A minibinder against the cryptic asc operon repressor

The starting design was an 86-residue minibinder set against the cryptic asc operon repressor of Enterobacteriaceae.

Target sequence: MKYGDSSMTRGYEACRELLEEGIAFTALFACNDDMALGASKALHQAGLRIPQDISLFGFDDAPSAKWLEPALSTVYLPIDSMITTAIDQAIRLASGEELEPIPPFTGTLVLRDSVTTGPFFQSDC

Starting binder: SLFSMTPLERVREISDAAVDRAEELRERGEDVYLVIIFANRKTGDRVAFIFDNPEGGVSPKEKLEAARQFVSDNYYLRVKFYRPAN

Folding the sequences together gives this model.
Amino acid sequence: MKYGDSSMTRGYEACRELLEEGIAFTALFACNDDMALGASKALHQAGLRIPQDISLFGFDDAPSAKWLEPALSTVYLPIDSMITTAIDQAIRLASGEELEPIPPFTGTLVLRDSVTTGPFFQSDC
Amino acid sequence: SLFSMTPLERVREISDAAVDRAEELRERGEDVYLVIIFANRKTGDRVAFIFDNPEGGVSPKEKLEAARQFVSDNYYLRVKFYRPAN
């Protein structure tokens, strides 16, 4: 299943269905920036303002995120480091090594214009 | 503590199971996406997460774990599975 059912289309449909069900939310995290773009269309069509009514986040910090209106807040993950770690683990497992658990990679919040400031972002931990 | 699971640890367990269930459905040929709603018991804030099953790169569980760093311990979950419209 490829671009006929794109991440943008799926983000739009998911958000529209949440809104139609009357599920209240103050923030939406889409699992990638394309889904966030689709969700933003659904929010706009419902008359909701970003970020004033709904804060919107994506993931990956794709190059397009900064060009959206409002510019998209997102989470950056260190993809290169994650891939390198996965390859190293696969090689070591194939050679019979027992591995210790690796801690999860941390994400970096990239705040732009799609999110309001407030108590949600006051947590230091 | 060593003897109890924090609310966030419980939320992680449930949300990881939801991701596993979505993957099981997809392996059976069902075209689904997952919505997880974290609701803050103290503030009433609700954060909706919407996931697709990407073909590669960072898994949904890894993205969810990274996002949890920005969610307080006072959340509980509501999970929904959606199928695309025909």

The binder's second strand paired, backbone to backbone, with target residues Thr26 to Cys31. On one side, its sheet covered the target helix bearing Ala14 and Leu18, with salt bridges to target Arg10 and Glu21. On the other, its second helix rested against target Phe29, Phe59 and Leu77. All structures here were predicted, and every binding outcome was computed from their interfaces rather than measured.

1. Ile37Arg replaced a first-strand residue that packed against target Ile23. The model suggested lower affinity than before, and the substitution was dropped. No reliable pose emerged, but a long, charged side chain plausibly suited this hydrophobic contact poorly.

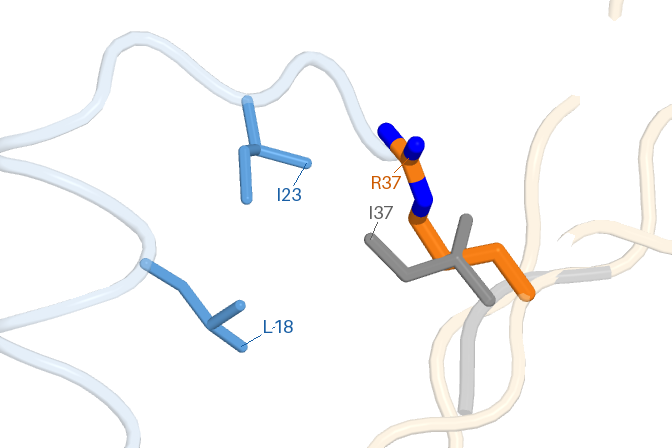
Ile37Arg near target Leu18 and Ile23, with the old side chain gray, the new one orange and target residues blue. Throughout, dashed lines are the polar contacts of just the one model drawn; a bond that most other predictions lack is treated as absent in the text.

2. Asp31Leu altered a loop residue that formed a salt bridge with target Arg10. The predicted effect on binding was essentially nil, and the starting design stayed. Leucine found no lasting partner. Binder Asp52 still paired with Arg10, which may have made the lost bridge dispensable.

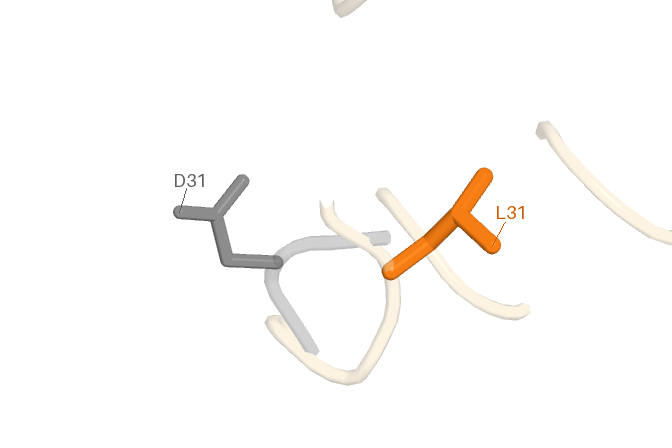
Asp31Leu, with the old binder laid onto the new pose and no target residue close enough to draw.

3. Leu8Val/Ala67Val/Tyr82Ile changed three sites. Leu8, in the first helix, had no steady target contact; Ala67, in the second, touched target Phe29 and Phe59; and third-strand Tyr82 lay on target Glu17, Leu18 and Glu21, hydrogen-bonding to the last. The variant ranked above the running best in predicted binding and replaced it. Val67 kept both aromatic partners, while Ile82 kept only Glu17 and Leu18. Valine may have filled the aromatic patch better, but no substitution was isolated.

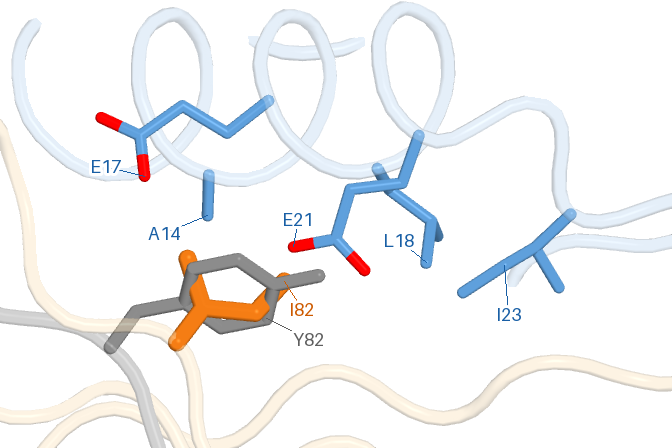
Tyr82Ile near target Glu17, Leu18 and Glu21.

4. Asp45Glu lengthened a second-strand residue that only grazed target Thr26 and Phe120. The modelled hold on the target was tighter, and the substitution was carried forward. Glu45 packed against Phe120, suggesting that the extra methylene supplied useful reach without altering the charge.

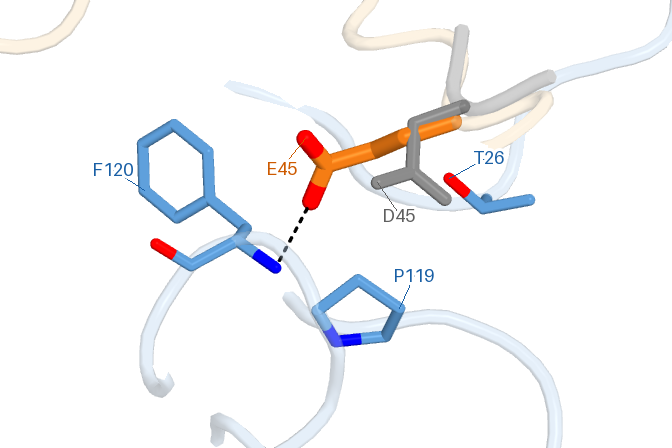
Asp45Glu near target Thr26, Pro119 and Phe120.

5. Val32Ile/Phe49Val changed a loop residue that brushed target Arg10 and a second-strand residue lying against target Phe29, Cys31 and Phe59. In silico, affinity rose, and both were retained. Ile32 remained marginal, Val49 touched only Phe29, and binder Lys63 lost its salt bridge to target Asp60. Valine's preference for strands may have helped, though this step could not apportion the credit.

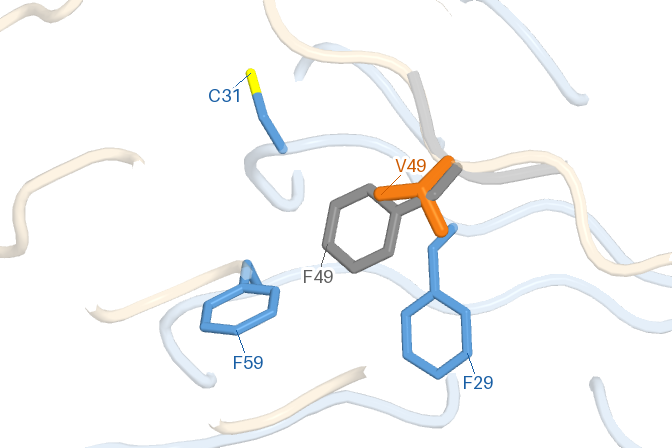
Phe49Val near target Phe29, Cys31 and Phe59.

6. Arg46Val shortened a residue that packed on target Ala24 and Phe25 while its backbone bonded to target Thr26 and Ala27. Interaction was predicted to be disfavoured, and the running best stood. Valine preserved the backbone bonds and the Phe25 contact but lost Ala24, so arginine's reach along this target loop probably mattered.

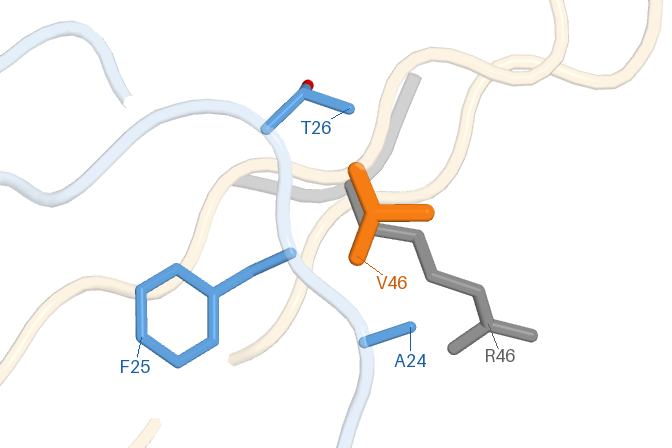
Arg46Val near target Ala24, Phe25 and Thr26.

7. Arg46Lys/Glu62Phe/Phe70Leu altered that same arginine, a second-helix glutamate resting on target Met82, and a loop phenylalanine then without a steady partner. The model suggested lower affinity, and none was kept. Phe62 still met Met82, and Leu70 reached target Phe29 and Leu109, but Lys46 lost Ala24 and the backbone bond to Ala27. Those losses may have outweighed the new packing, although the three effects were not separated.

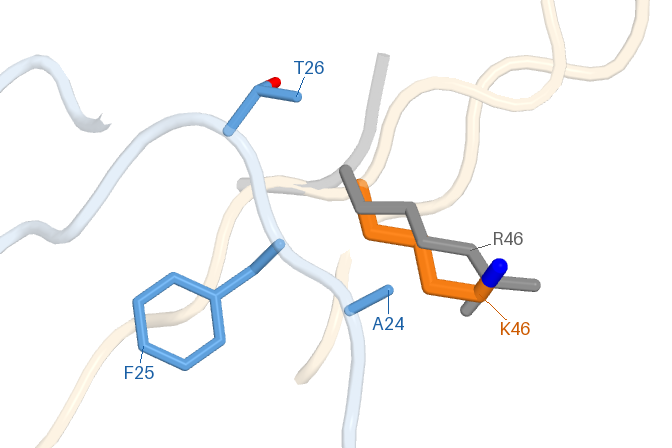
Arg46Lys near target Ala24, Phe25 and Thr26.

8. Ala48Asp/Phe51Ala changed two second-strand residues. Ala48 packed on target Phe25 and paired with the backbone of target Ala27 and Phe29, whereas Phe51 lightly touched target Cys31. Predicted binding was greatly reduced, and the pair was discarded. The complex could not be modelled with confidence; burying a carboxylate and removing a large ring were both possible causes.

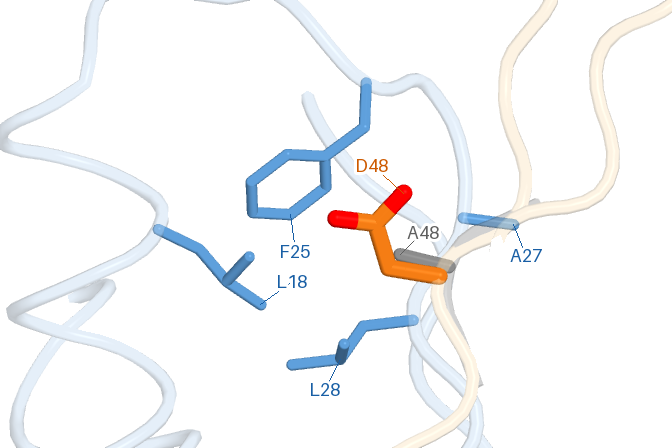
Ala48Asp near target Leu18, Phe25, Ala27 and Leu28.

9. Phe51Ala alone removed the ring that skimmed target Cys31. The binder ranked far below the running best in predicted binding, and Phe51 was kept. Alanine still grazed Cys31, but binder Asp52 lost target Met35, and binder Arg26 came near the like-charged target Arg10. The ring may therefore have been supporting the surrounding binder structure.

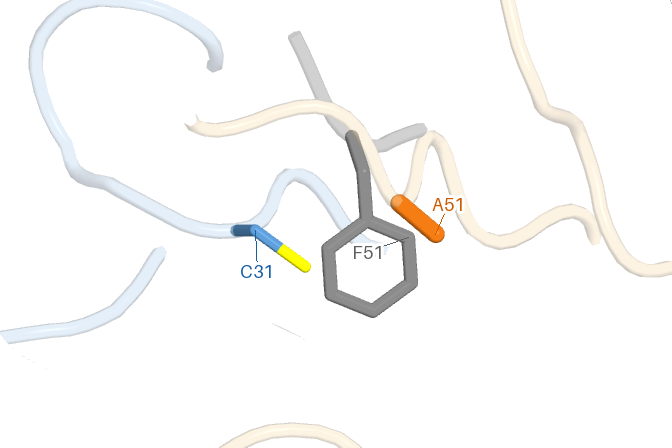
Phe51Ala beside target Cys31.

10. Pro54Ala/Glu62Ala/Tyr76Gly changed a loop proline and a third-strand tyrosine, neither in steady contact, along with the glutamate on target Met82. The computed hold was much looser, and the variant was set aside. Ala62 lost Met82 and the pose shifted. Removing a rigid proline and putting glycine in a strand could also have loosened the fold.

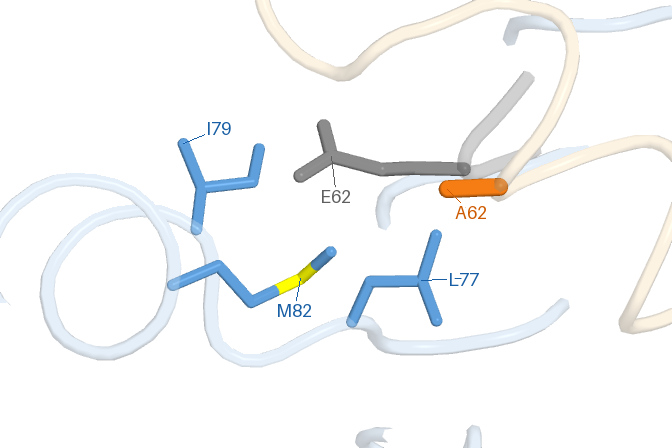
Glu62Ala near target Leu77, Ile79 and Met82.

11. Asn40Val/Arg83Lys replaced a first-strand residue and a loop residue, neither with a regular target partner. In silico, affinity fell sharply, and the running best remained. The new side chains made no steady contact either, while binder Tyr33 and Arg46 lost hydrogen bonds to the target. Any effect appeared indirect, and the contacts did not explain its size.

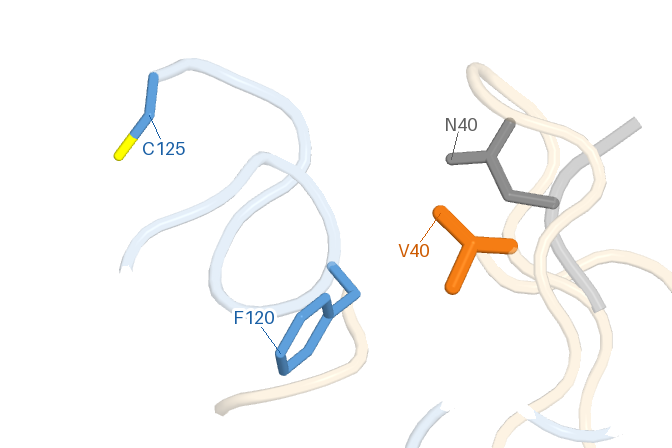
Asn40Val near target Phe120 and Cys125.

12. Leu77Ala trimmed a third-strand binder residue that had no steady contact with the target. Interaction was predicted to be favoured, and this variant became the running best. Alanine likewise had no partner, so the contacts offered no explanation.

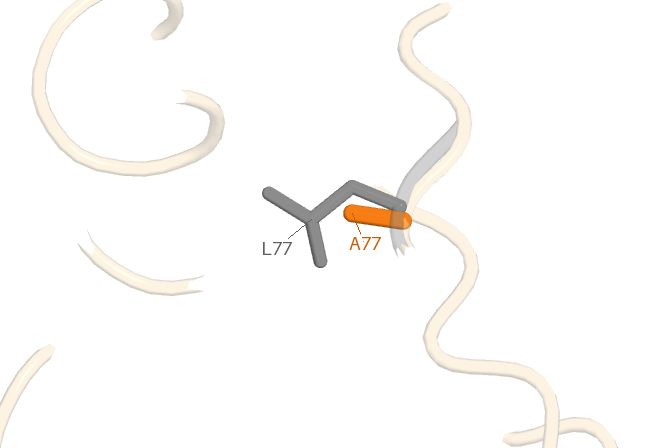
Leu77Ala, with no target residue close enough to draw.

13. Val49Phe restored the original ring where valine touched target Phe29. The model suggested lower affinity than before, and valine stayed. Phe49 added target Phe59, and binder Lys63 regained its bridge to target Asp60. Since these additions brought no benefit, the smaller, branched side chain probably fitted the paired strand better.

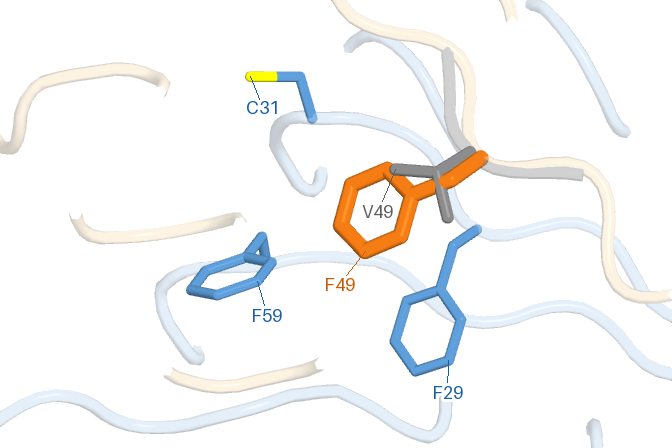
Val49Phe near target Phe29, Cys31 and Phe59.

14. Ile50Arg/Phe51Leu/Glu55Gly altered the end of the second strand and the following loop. Ile50 packed on target Ala14 and Leu28 and bonded to the backbone of target Phe29 and Cys31; Phe51 rested on Cys31; and Glu55 grazed target Ser7. The variant reduced predicted binding and was not adopted. Arg50 kept the backbone bonds but lost Leu28, Leu51 scarcely met Cys31, and Gly55 had no partner. Poorer hydrophobic packing was a plausible shared cause.

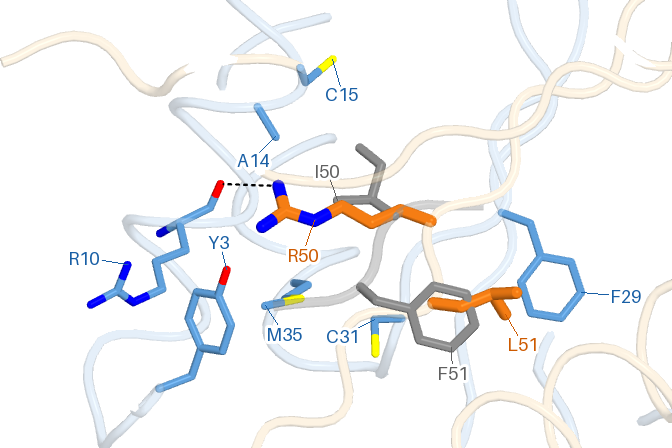
Ile50Arg/Phe51Leu near target Ala14, Phe29, Cys31 and Met35.

15. Phe51Ala was tried again, now alongside Ala77, with the ring packed on target Cys31. The binder ranked below the running best in predicted binding, and the ring was retained. Alanine made only glancing contact, and binder Arg26 again approached target Arg10. The penalty was smaller than in step 9 but suggested the same supporting role.

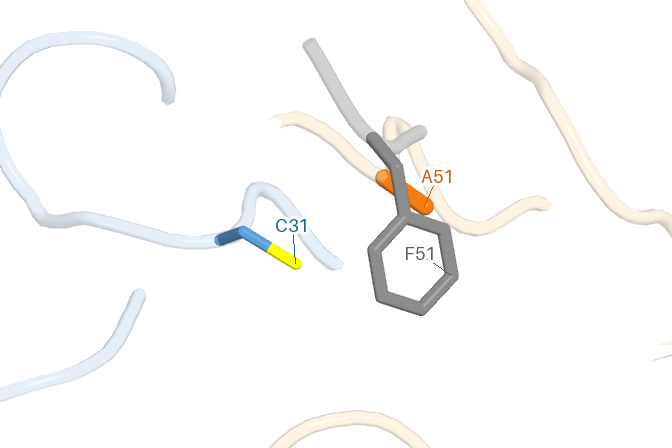
Phe51Ala next to target Cys31.

16. Ala48Asp/Val49Phe changed neighbours in the paired strand, which packed on target Phe25 and Phe29, respectively. The modelled hold was far looser, and neither was carried forward. Asp48 preserved the backbone pairing, and Phe49 added target Cys31. The loss exceeded that of Val49Phe alone, suggesting an additional cost for placing a charge against Phe25.

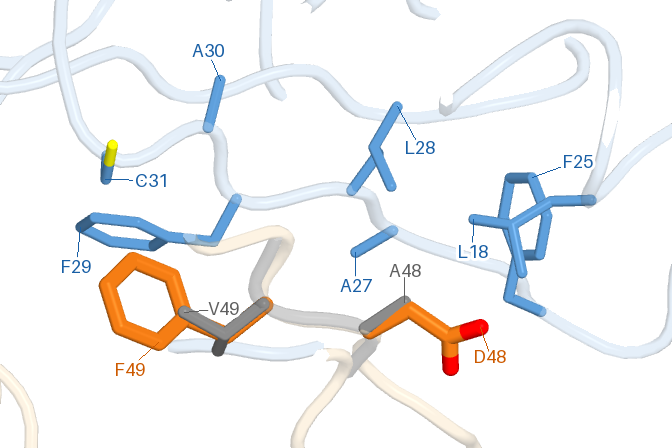
Ala48Asp/Val49Phe near target Phe25, Ala27, Phe29 and Cys31.

17. Val47Ile enlarged a second-strand residue touching target Ala27, Phe29 and Phe120. In silico, affinity was about the same, so the running best was unchanged. Isoleucine kept both aromatic partners but lost Ala27, and binder Phe70 gained target Phe29. The site apparently accepted either branched side chain.

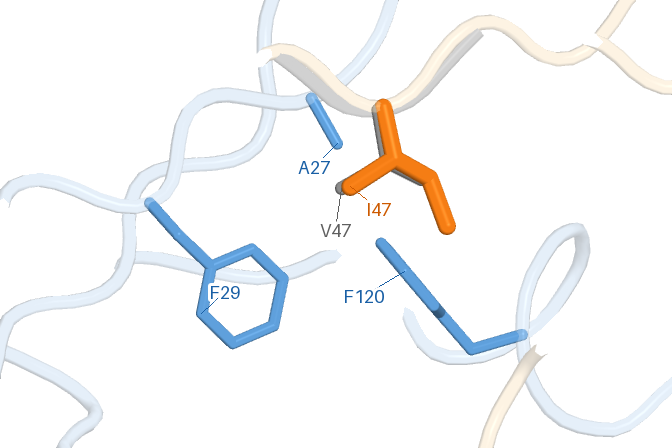
Val47Ile near target Ala27, Phe29 and Phe120.

18. Ile50Arg alone replaced the side chain packed on target Ala14 and Leu28. Interaction was predicted to be strongly disfavoured, and isoleucine stayed. Arginine formed a salt bridge with target Glu17, but the pose shifted, and the residue lost Leu28 and its backbone bonds to target Phe29 and Cys31. The new ion pair seemed poor compensation for lost packing and strand pairing.

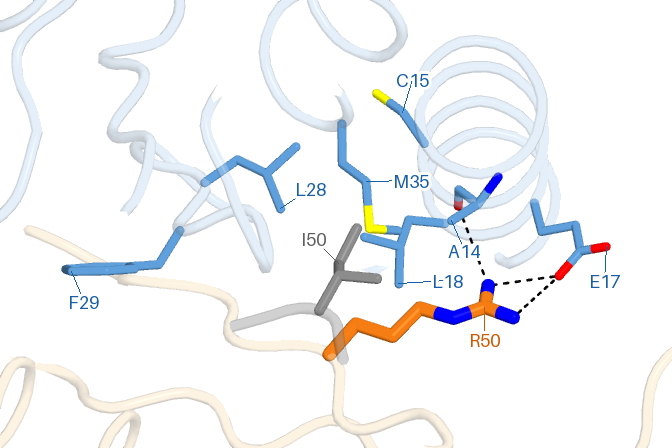
Ile50Arg near target Ala14, Glu17, Leu28 and Phe29.

19. Val49Phe/Pro60Leu changed the valine on target Phe29 and a second-helix proline with no steady target contact. The model suggested lower affinity, and the pair was dropped. Phe49 touched only Phe29, which binder Val47 lost, and Leu60 found no partner. Crowding by the ring would agree with step 13, but the part played by Leu60 remained unresolved.

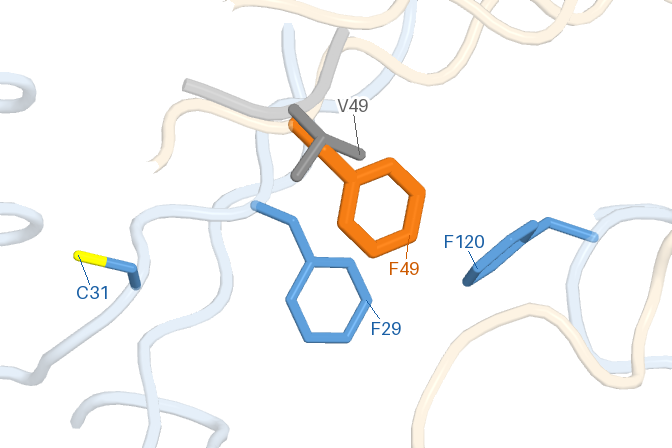
Val49Phe near target Phe29, Cys31 and Phe120.

The best design overall came from step 12 and carried Leu8Val/Val32Ile/Asp45Glu/Phe49Val/Ala67Val/Leu77Ala/Tyr82Ile. Its predicted binding was far better than that of the starting design, and its interface was modelled with confidence.

Final binder: SLFSMTPVERVREISDAAVDRAEELRERGEDIYLVIIFANRKTGERVAVIFDNPEGGVSPKEKLEAVRQFVSDNYYARVKFIRPAN

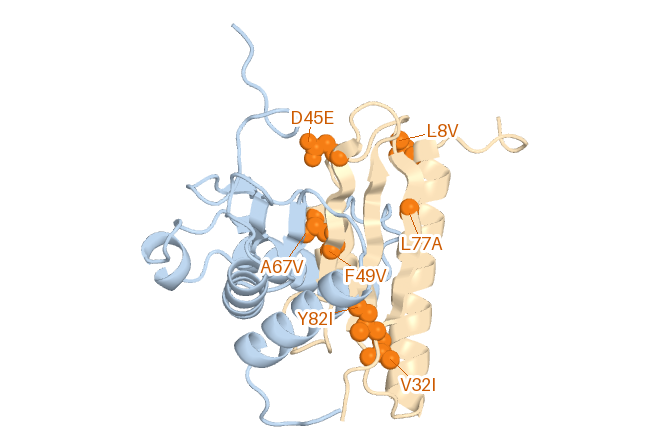
The final complex, with the target pale blue, the binder pale orange and side chains that differ from the start as orange spheres.

The predictions favoured a binder whose strand paired with target Thr26 to Cys31, supported by well-sized hydrophobic side chains. Along that strand they favoured glutamate at 45 to reach the target's Pro119 and Phe120 loop, arginine at 46 along target Ala24 and Phe25, and valine or isoleucine at 47. A small, uncharged alanine suited 48, valine suited 49 against target Phe29, isoleucine suited 50 against target Ala14 and Leu28, and phenylalanine suited 51.

Around the strand, the preferred design placed binder Ile37 on target Ile23, Val67 on target Phe29 and Phe59, and Ile82 on target Leu18, though the last two were never tested singly. The predictions argued against charges at binder positions 37, 48 and 50, a ring at 49, and shorter side chains at 46 or 51. Extra salt bridges did not rescue poorer packing, and substitutions away from the interface could shift predicted binding in either direction.